Scientist: The target is a DUF5655 domain-containing protein from an unclassified Acutalibacter.

Target sequence: MDSSNAIDENILLFFNKRPGALPIYERLLKMLTEQAGPFEVQVKATQISFFRRRMFACVSFNRVRPGIKGDFLTVTFGLGQRLSSPRLTATEPYSGRWTHHAVITGPGGIDGELLDWLVQAVEFAEGKR

Starting minibinder: DDDRERIARLVAEVARAEREAEARGNGNLSEEMRRAKQSVEDYYRAYLQLEAAGASEIDIDFPMSDLIDAMEHYIDLLRASQ

Backbone model:
Amino acid sequence: MDSSNAIDENILLFFNKRPGALPIYERLLKMLTEQAGPFEVQVKATQISFFRRRMFACVSFNRVRPGIKGDFLTVTFGLGQRLSSPRLTATEPYSGRWTHHAVITGPGGIDGELLDWLVQAVEFAEGKR
Amino acid sequence: DDDRERIARLVAEVARAEREAEARGNGNLSEEMRRAKQSVEDYYRAYLQLEAAGASEIDIDFPMSDLIDAMEHYIDLLRASQ
Repeated sequence: MDSSNAIDENILLFFNKRPGALPIYERLLKMLTEQAGPFEVQVKATQISFFRRRMFACVSFNRVRPGIKGDFLTVTFGLGQRLSSPRLTATEPYSGRWTHHAVITGPGGIDGELLDWLVQAVEFAEGKR
Repeated sequence: DDDRERIARLVAEVARAEREAEARGNGNLSEEMRRAKQSVEDYYRAYLQLEAAGASEIDIDFPMSDLIDAMEHYIDLLRASQ
């Protein structure tokens, strides 16, 4: 499991077929590490998962809505409550556990709003057993 | 996959930790251990339901992480109850 302040070979391979999405990931990793501190990263076949004690977020190429064109990265994070935003698609896999998806189509989408949501996800993942 | 294999191993380890605690005469659970056991049961039930429903990998990943954390915590409590 890698540190959040490094881009290694496994991460580069994850973006091999979608290299235009890598700048989105790079900005996400940098900005989130600056705001929440370092976290652990696990590269899987279809997602890169972010951990403190528990998984608080991940990134993927999941097409959570139709009509996505060009380079994108889907940022997924978990909270104990549903957030309402046109940027988010939300599901409740079980009572009191809300999963949110945001499709980010360029590095500019890694903004203060998204980062605030992700910091909330970090706090949620660290606060509940 | 890796997480499902880890869950299967932890289920077995929970069972073993419980048997070890019973063998030492520590079959009665503290309040903290009862809550941890209940969390494991609730998360495991949710995990099985999501698996049966064919939930996507992204949708089941957070529940799987919750379950793993709960099982590890409960095992720690069981083994610390010496």

Colleague: All structures and outcomes here are computed predictions, untested by experiment.

Scientist: What does Leu50→Phe + Glu57→Pro do to the binder? Leu50 rests on the target's Pro93, and Glu57 grazes its Gln47.

Colleague: The predicted effect is negative. Phe50 adds contact with target Tyr94, while Pro57 only brushes the surface. Proline may strain helix 3, though either swap could be responsible.

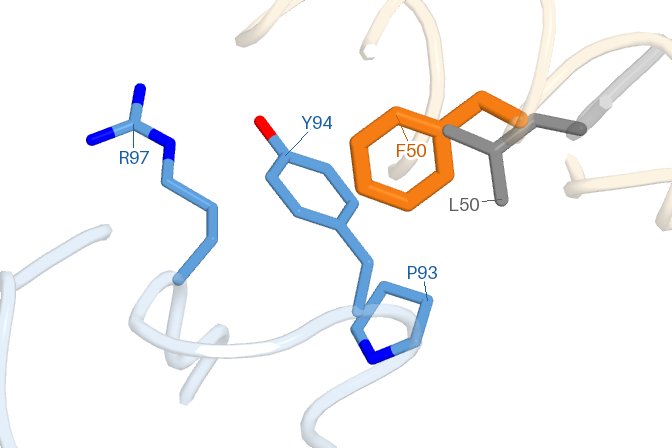
Leu50→Phe beside Pro93, Tyr94 and Arg97, with the old side chain gray, the new one orange and target residues blue. Here and below, any dashes link polar atoms that lie close in one sampled model; the description keeps to bonds found in a majority of the models.

Scientist: And Leu50→Ala + Asp66→Gly? Asp66 forms salt bridges with the target's Arg54 and Arg97 and hydrogen-bonds to its Tyr94.

Colleague: This pair has a negative predicted effect. Ala50 touches Tyr94 instead of Pro93, and Gly66 hardly reaches Arg54. Glycine probably leaves a gap and loosens the helix.

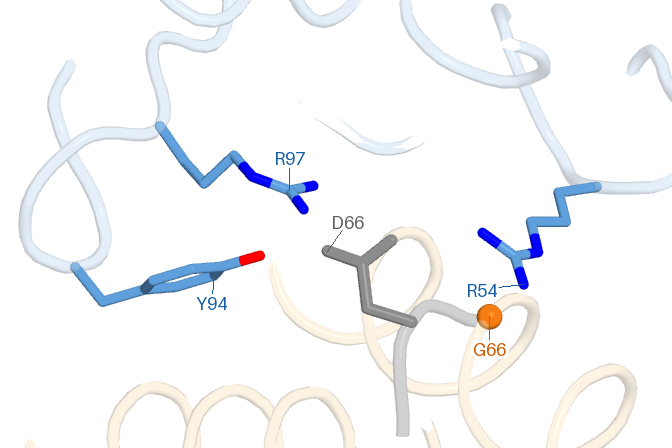
Asp66→Gly near target Arg54, Tyr94 and Arg97.

Scientist: What about Ile58→Trp + Ser65→Val? Ile58 lies against the target's Asn62, and Ser65 hydrogen-bonds to its Met55 backbone.

Colleague: The predicted effect is negative. Trp58 gains hydrogen bonds to target Thr46 and Ser60, but Val65 can only pack against Met55. Losing the serine's bond may outweigh those gains.

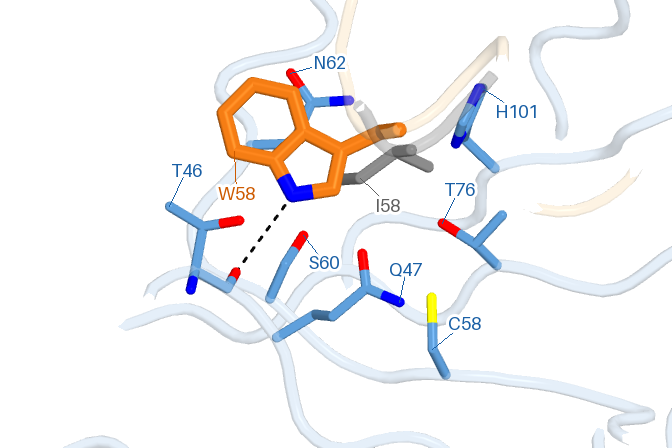
Ile58→Trp near target Thr46, Ser60 and Asn62.

Scientist: Ala46 touches the target's Tyr94, and Phe62 nestles among its Met55, Phe56, Ala57, Thr76, Phe77, Arg97 and Thr99. What follows from Ala46→Met + Phe62→Pro?

Colleague: A negative predicted effect. The binder shifts, Met46 stays on Tyr94, and Pro62 merely skims Tyr94 and Arg97. Removing the ring from that largely hydrophobic patch is the likely cost.

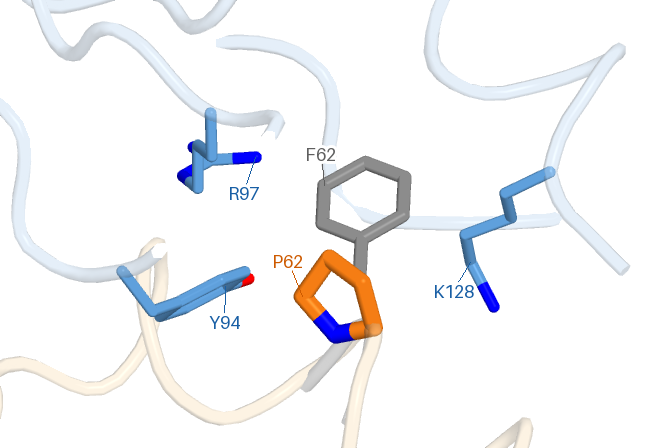
Phe62→Pro near target Tyr94 and Arg97, with the old binder overlaid on the new pose.

Scientist: Next is Asp61→Ser + Asp66→Tyr. Asp66 pairs with the target's arginines, while Asp61 bridges to its Lys44, hydrogen-bonds to Gln47 and touches Met55.

Colleague: The predicted effect is positive, making this the parent sequence. Ser61 keeps the Gln47 bond, Tyr66 packs against Arg54 and Arg97, and binder Tyr43 gains a hydrogen bond to Arg97. Aromatic rings suit arginine's flat end, which may offset the lost salt bridges, but the credit can't be divided.

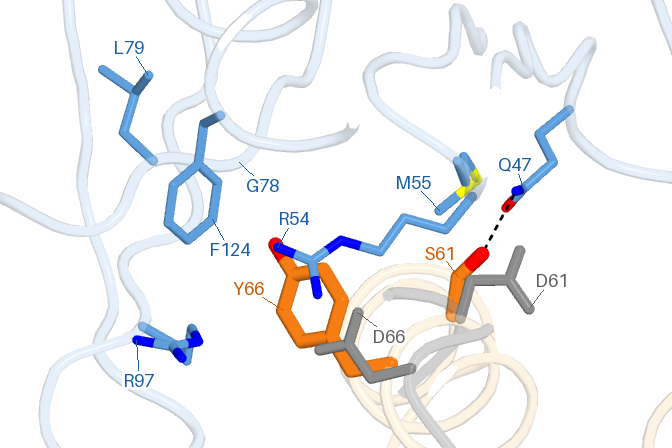
Asp61→Ser + Asp66→Tyr near target Gln47, Arg54 and Arg97.

Scientist: Then Ala46→Ile + His73→Tyr? Ala46 sits on the target's Tyr94, and His73 packs and hydrogen-bonds with its Arg129.

Colleague: Here the predicted effect is positive, and both swaps join the parent sequence. Ile46 covers Tyr94 as binder Asp42 and Tyr43 leave it, while Tyr73 has no lasting target contact. Isoleucine may cover the ring better than alanine, though neither swap appears alone.

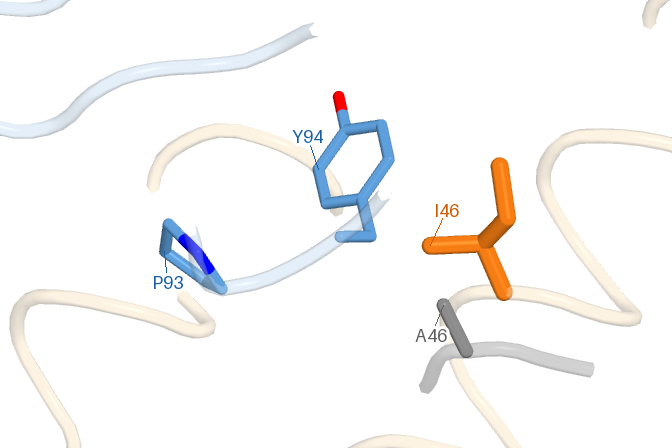
Ala46→Ile beside target Pro93 and Tyr94.

Scientist: How about Asp2→Glu + Glu57→Gln? Asp2 has no stable contact, and Glu57 just brushes the target's Gln47.

Colleague: The predicted effect is neutral, so the parent sequence stays. Glu2 remains free, and Gln57 grazes target Thr46 and Gln47. Both seem too peripheral for such mild changes to matter.

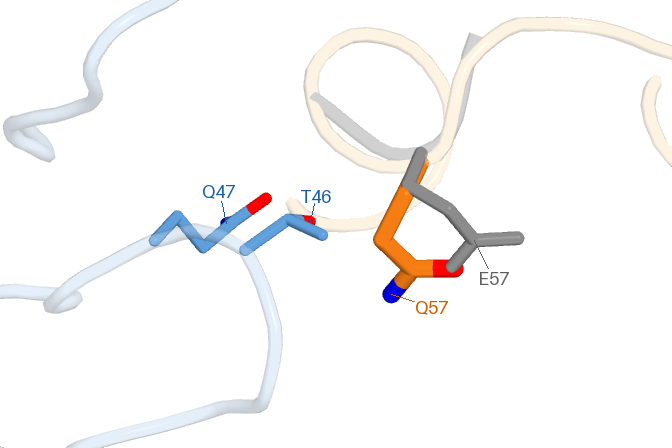
Glu57→Gln near target Thr46 and Gln47.

Scientist: And Asp2→Glu + Met71→Gln, where neither original residue holds on to the target?

Colleague: Essentially no change is predicted. Glu2 skims target Gln42 and Gln71 makes no lasting contact, so the interface probably notices little.

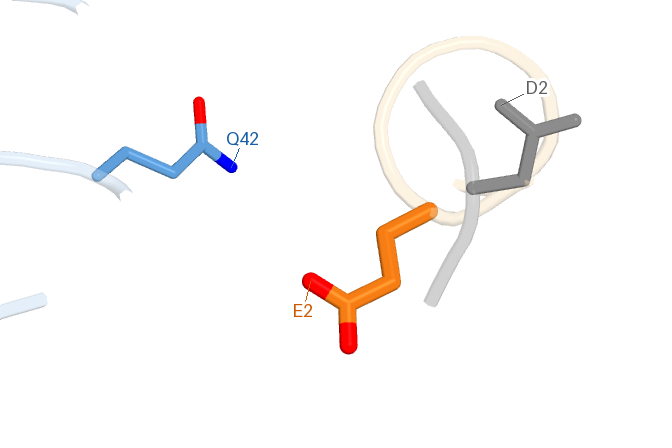
Asp2→Glu near target Gln42.

Scientist: What of Glu57→His + Asp69→Trp? Glu57 grazes the target's Gln47, and Asp69 now forms salt bridges with its Arg53 and Arg54.

Colleague: The predicted effect comes out negative. His57 packs against Gln47, and Trp69 lies on both arginines without pairing charges. That loss may contribute, as may histidine or tryptophan's bulk.

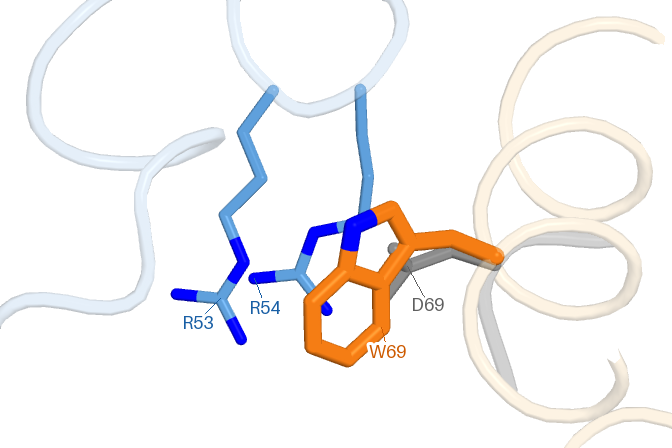
Asp69→Trp beside target Arg53 and Arg54.

Scientist: Take Glu57→Asp + Ile58→Met. Glu57 is at the rim, while Ile58 now rests on the target's Cys58 and Thr76.

Colleague: They give a negative predicted effect. Asp57 stays marginal, and Met58 extends to target Asn62 and His101 too. The contacts don't explain the decline.

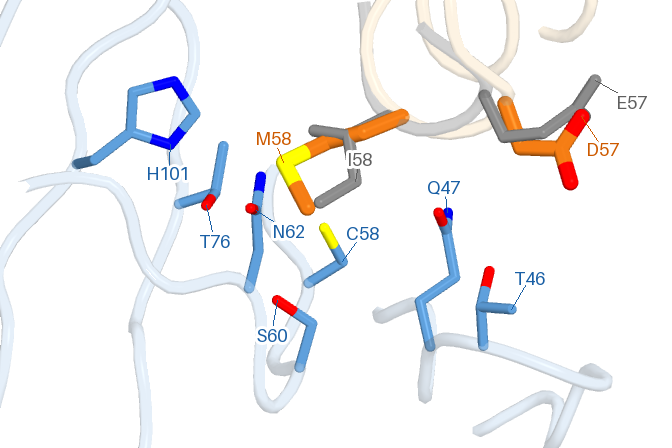
Glu57→Asp + Ile58→Met near target Gln47, Cys58, Asn62, Thr76 and His101.

Scientist: And Phe62→Ser + Ser65→Ile? Phe62 fills the hydrophobic patch, and Ser65 touches the target's Phe51 and Met55, bonding to the latter's backbone.

Colleague: The predicted effect is strongly negative. No reliable pose emerges, so new contacts can't be described. Losing the ring and hydroxyl together plausibly removes the main anchorage.

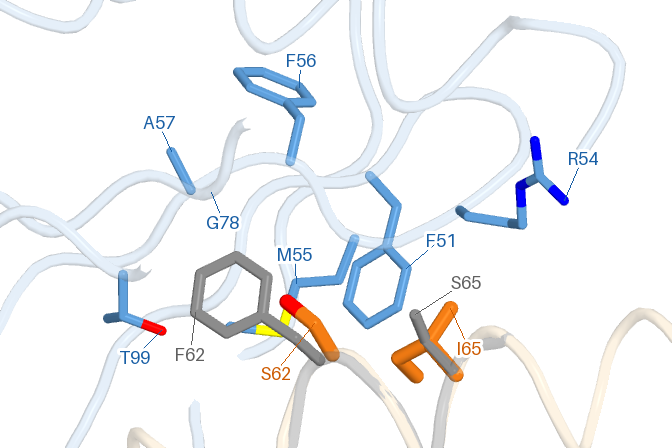
Phe62→Ser + Ser65→Ile near target Phe51, Met55 and Phe56, with the variant overlaid on the earlier pose.

Scientist: What happens with Phe62→Tyr + Pro63→Ser? Phe62 sits in that patch, with Pro63 against the target's Tyr94.

Colleague: The predicted effect is negligible. Tyr62 keeps much of the packing and hydrogen-bonds to the target backbone at Phe56, Ala57 and Gly78, while Ser63 loses contact. Another aromatic ring seems acceptable, though gains and losses may cancel.

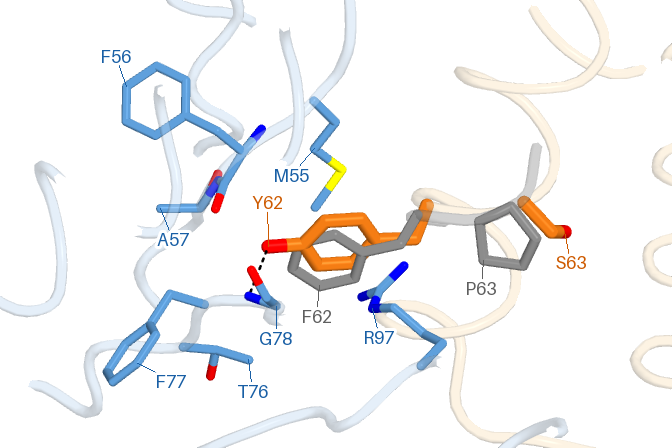
Phe62→Tyr + Pro63→Ser near target Phe56, Ala57 and Gly78.

Scientist: Consider Ser61→Ala + Phe62→Asn. Beside Phe62's patch, Ser61 hydrogen-bonds to the target's Gln47 and touches its Met55.

Colleague: That round has a large negative predicted effect. The pose moves, Ala61 loses the Gln47 bond, and the binder's Asn62 meets Arg54 and the Met55 backbone instead. A small polar residue apparently cannot replace the ring.

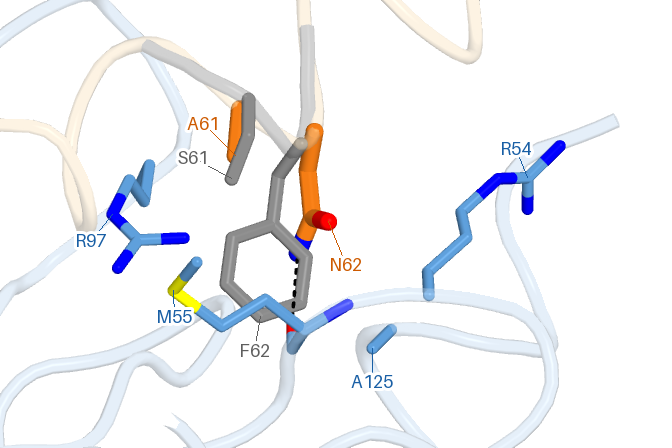
Ser61→Ala + Phe62→Asn near target Arg54 and Met55, with the old binder overlaid on the new pose.

Scientist: What about Ile46→Trp + Asp69→Pro? Ile46 covers the target's Tyr94, and Asp69 pairs with its Arg53 and Arg54.

Colleague: On balance the predicted effect is neutral. Trp46 spans Tyr94 and Arg97, while Pro69 lets go of the target. Either those salt bridges matter little or the added packing compensates.

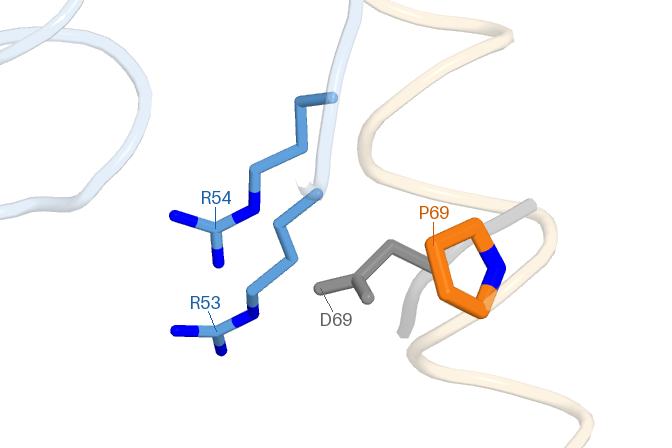
Asp69→Pro near target Arg53 and Arg54.

Scientist: And Leu50→Phe + Ile58→Val? Leu50 now only skims the target's Pro93 and Tyr94, while Ile58 packs against its Cys58 and Thr76.

Colleague: Negative is the predicted effect here. Phe50 leans on Pro93, and Val58 trades isoleucine's partners for target Asn62. Valine may fit less snugly, but Phe50 also featured in an earlier decline.

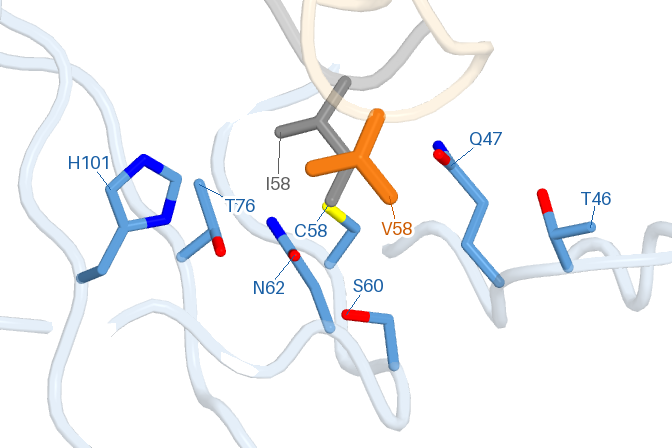
Ile58→Val near target Cys58, Asn62 and Thr76.

Scientist: How does Ile58→Thr + Tyr66→Trp fare? Ile58 has those same partners, and Tyr66 lies against the target's Arg54.

Colleague: The prediction is about level with the parent sequence. The binder shifts, Thr58 hydrogen-bonds to target Asn62, and Trp66 reaches Gly78, Tyr94, Arg97, Trp98 and Phe124. Losses, including binder Ser65's bond to Met55, may offset that broader packing.

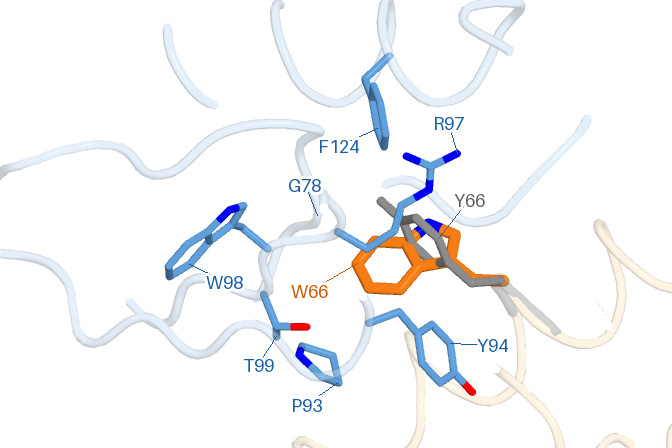
Tyr66→Trp near target Tyr94, Arg97, Trp98 and Phe124, with the old binder overlaid on the new pose.

Scientist: Which design is best overall?

Colleague: The one carrying Ala46→Ile + Asp61→Ser + Asp66→Tyr + His73→Tyr. It is predicted to be far better than the start, with a confidently modelled interface.

Final sequence: DDDRERIARLVAEVARAEREAEARGNGNLSEEMRRAKQSVEDYYRIYLQLEAAGASEIDISFPMSYLIDAMEYYIDLLRASQ

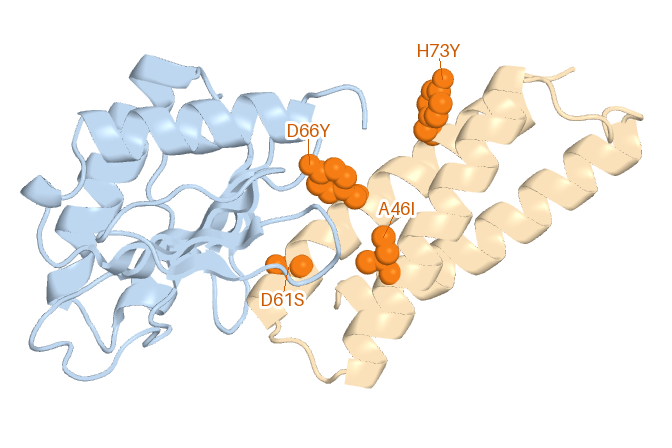
The final complex, with the target pale blue, the binder pale orange and changed side chains as orange spheres.

Scientist: So what does this target want from a binder?

Colleague: Above all, the predictions favor an aromatic ring at binder position 62, phenylalanine or tyrosine, against the target patch around Met55, Phe56 and Phe77. Nearby on helix 3, they favor serines at 61 and 65 for hydrogen bonds to target Gln47 and the Met55 backbone, isoleucine at 58 against Cys58 and Thr76, and an aromatic residue at 66 beside the arginines. On helix 2, a sizeable hydrophobic residue at 46 suits target Tyr94. Aspartate at 69 complements Arg53 and Arg54 but may be replaceable.

They disfavor proline or small polar residues at 62 and, less clearly, glycine at 66, phenylalanine at 50, and valine or isoleucine at 65. Since every round pairs two swaps, each single-position preference is an inference.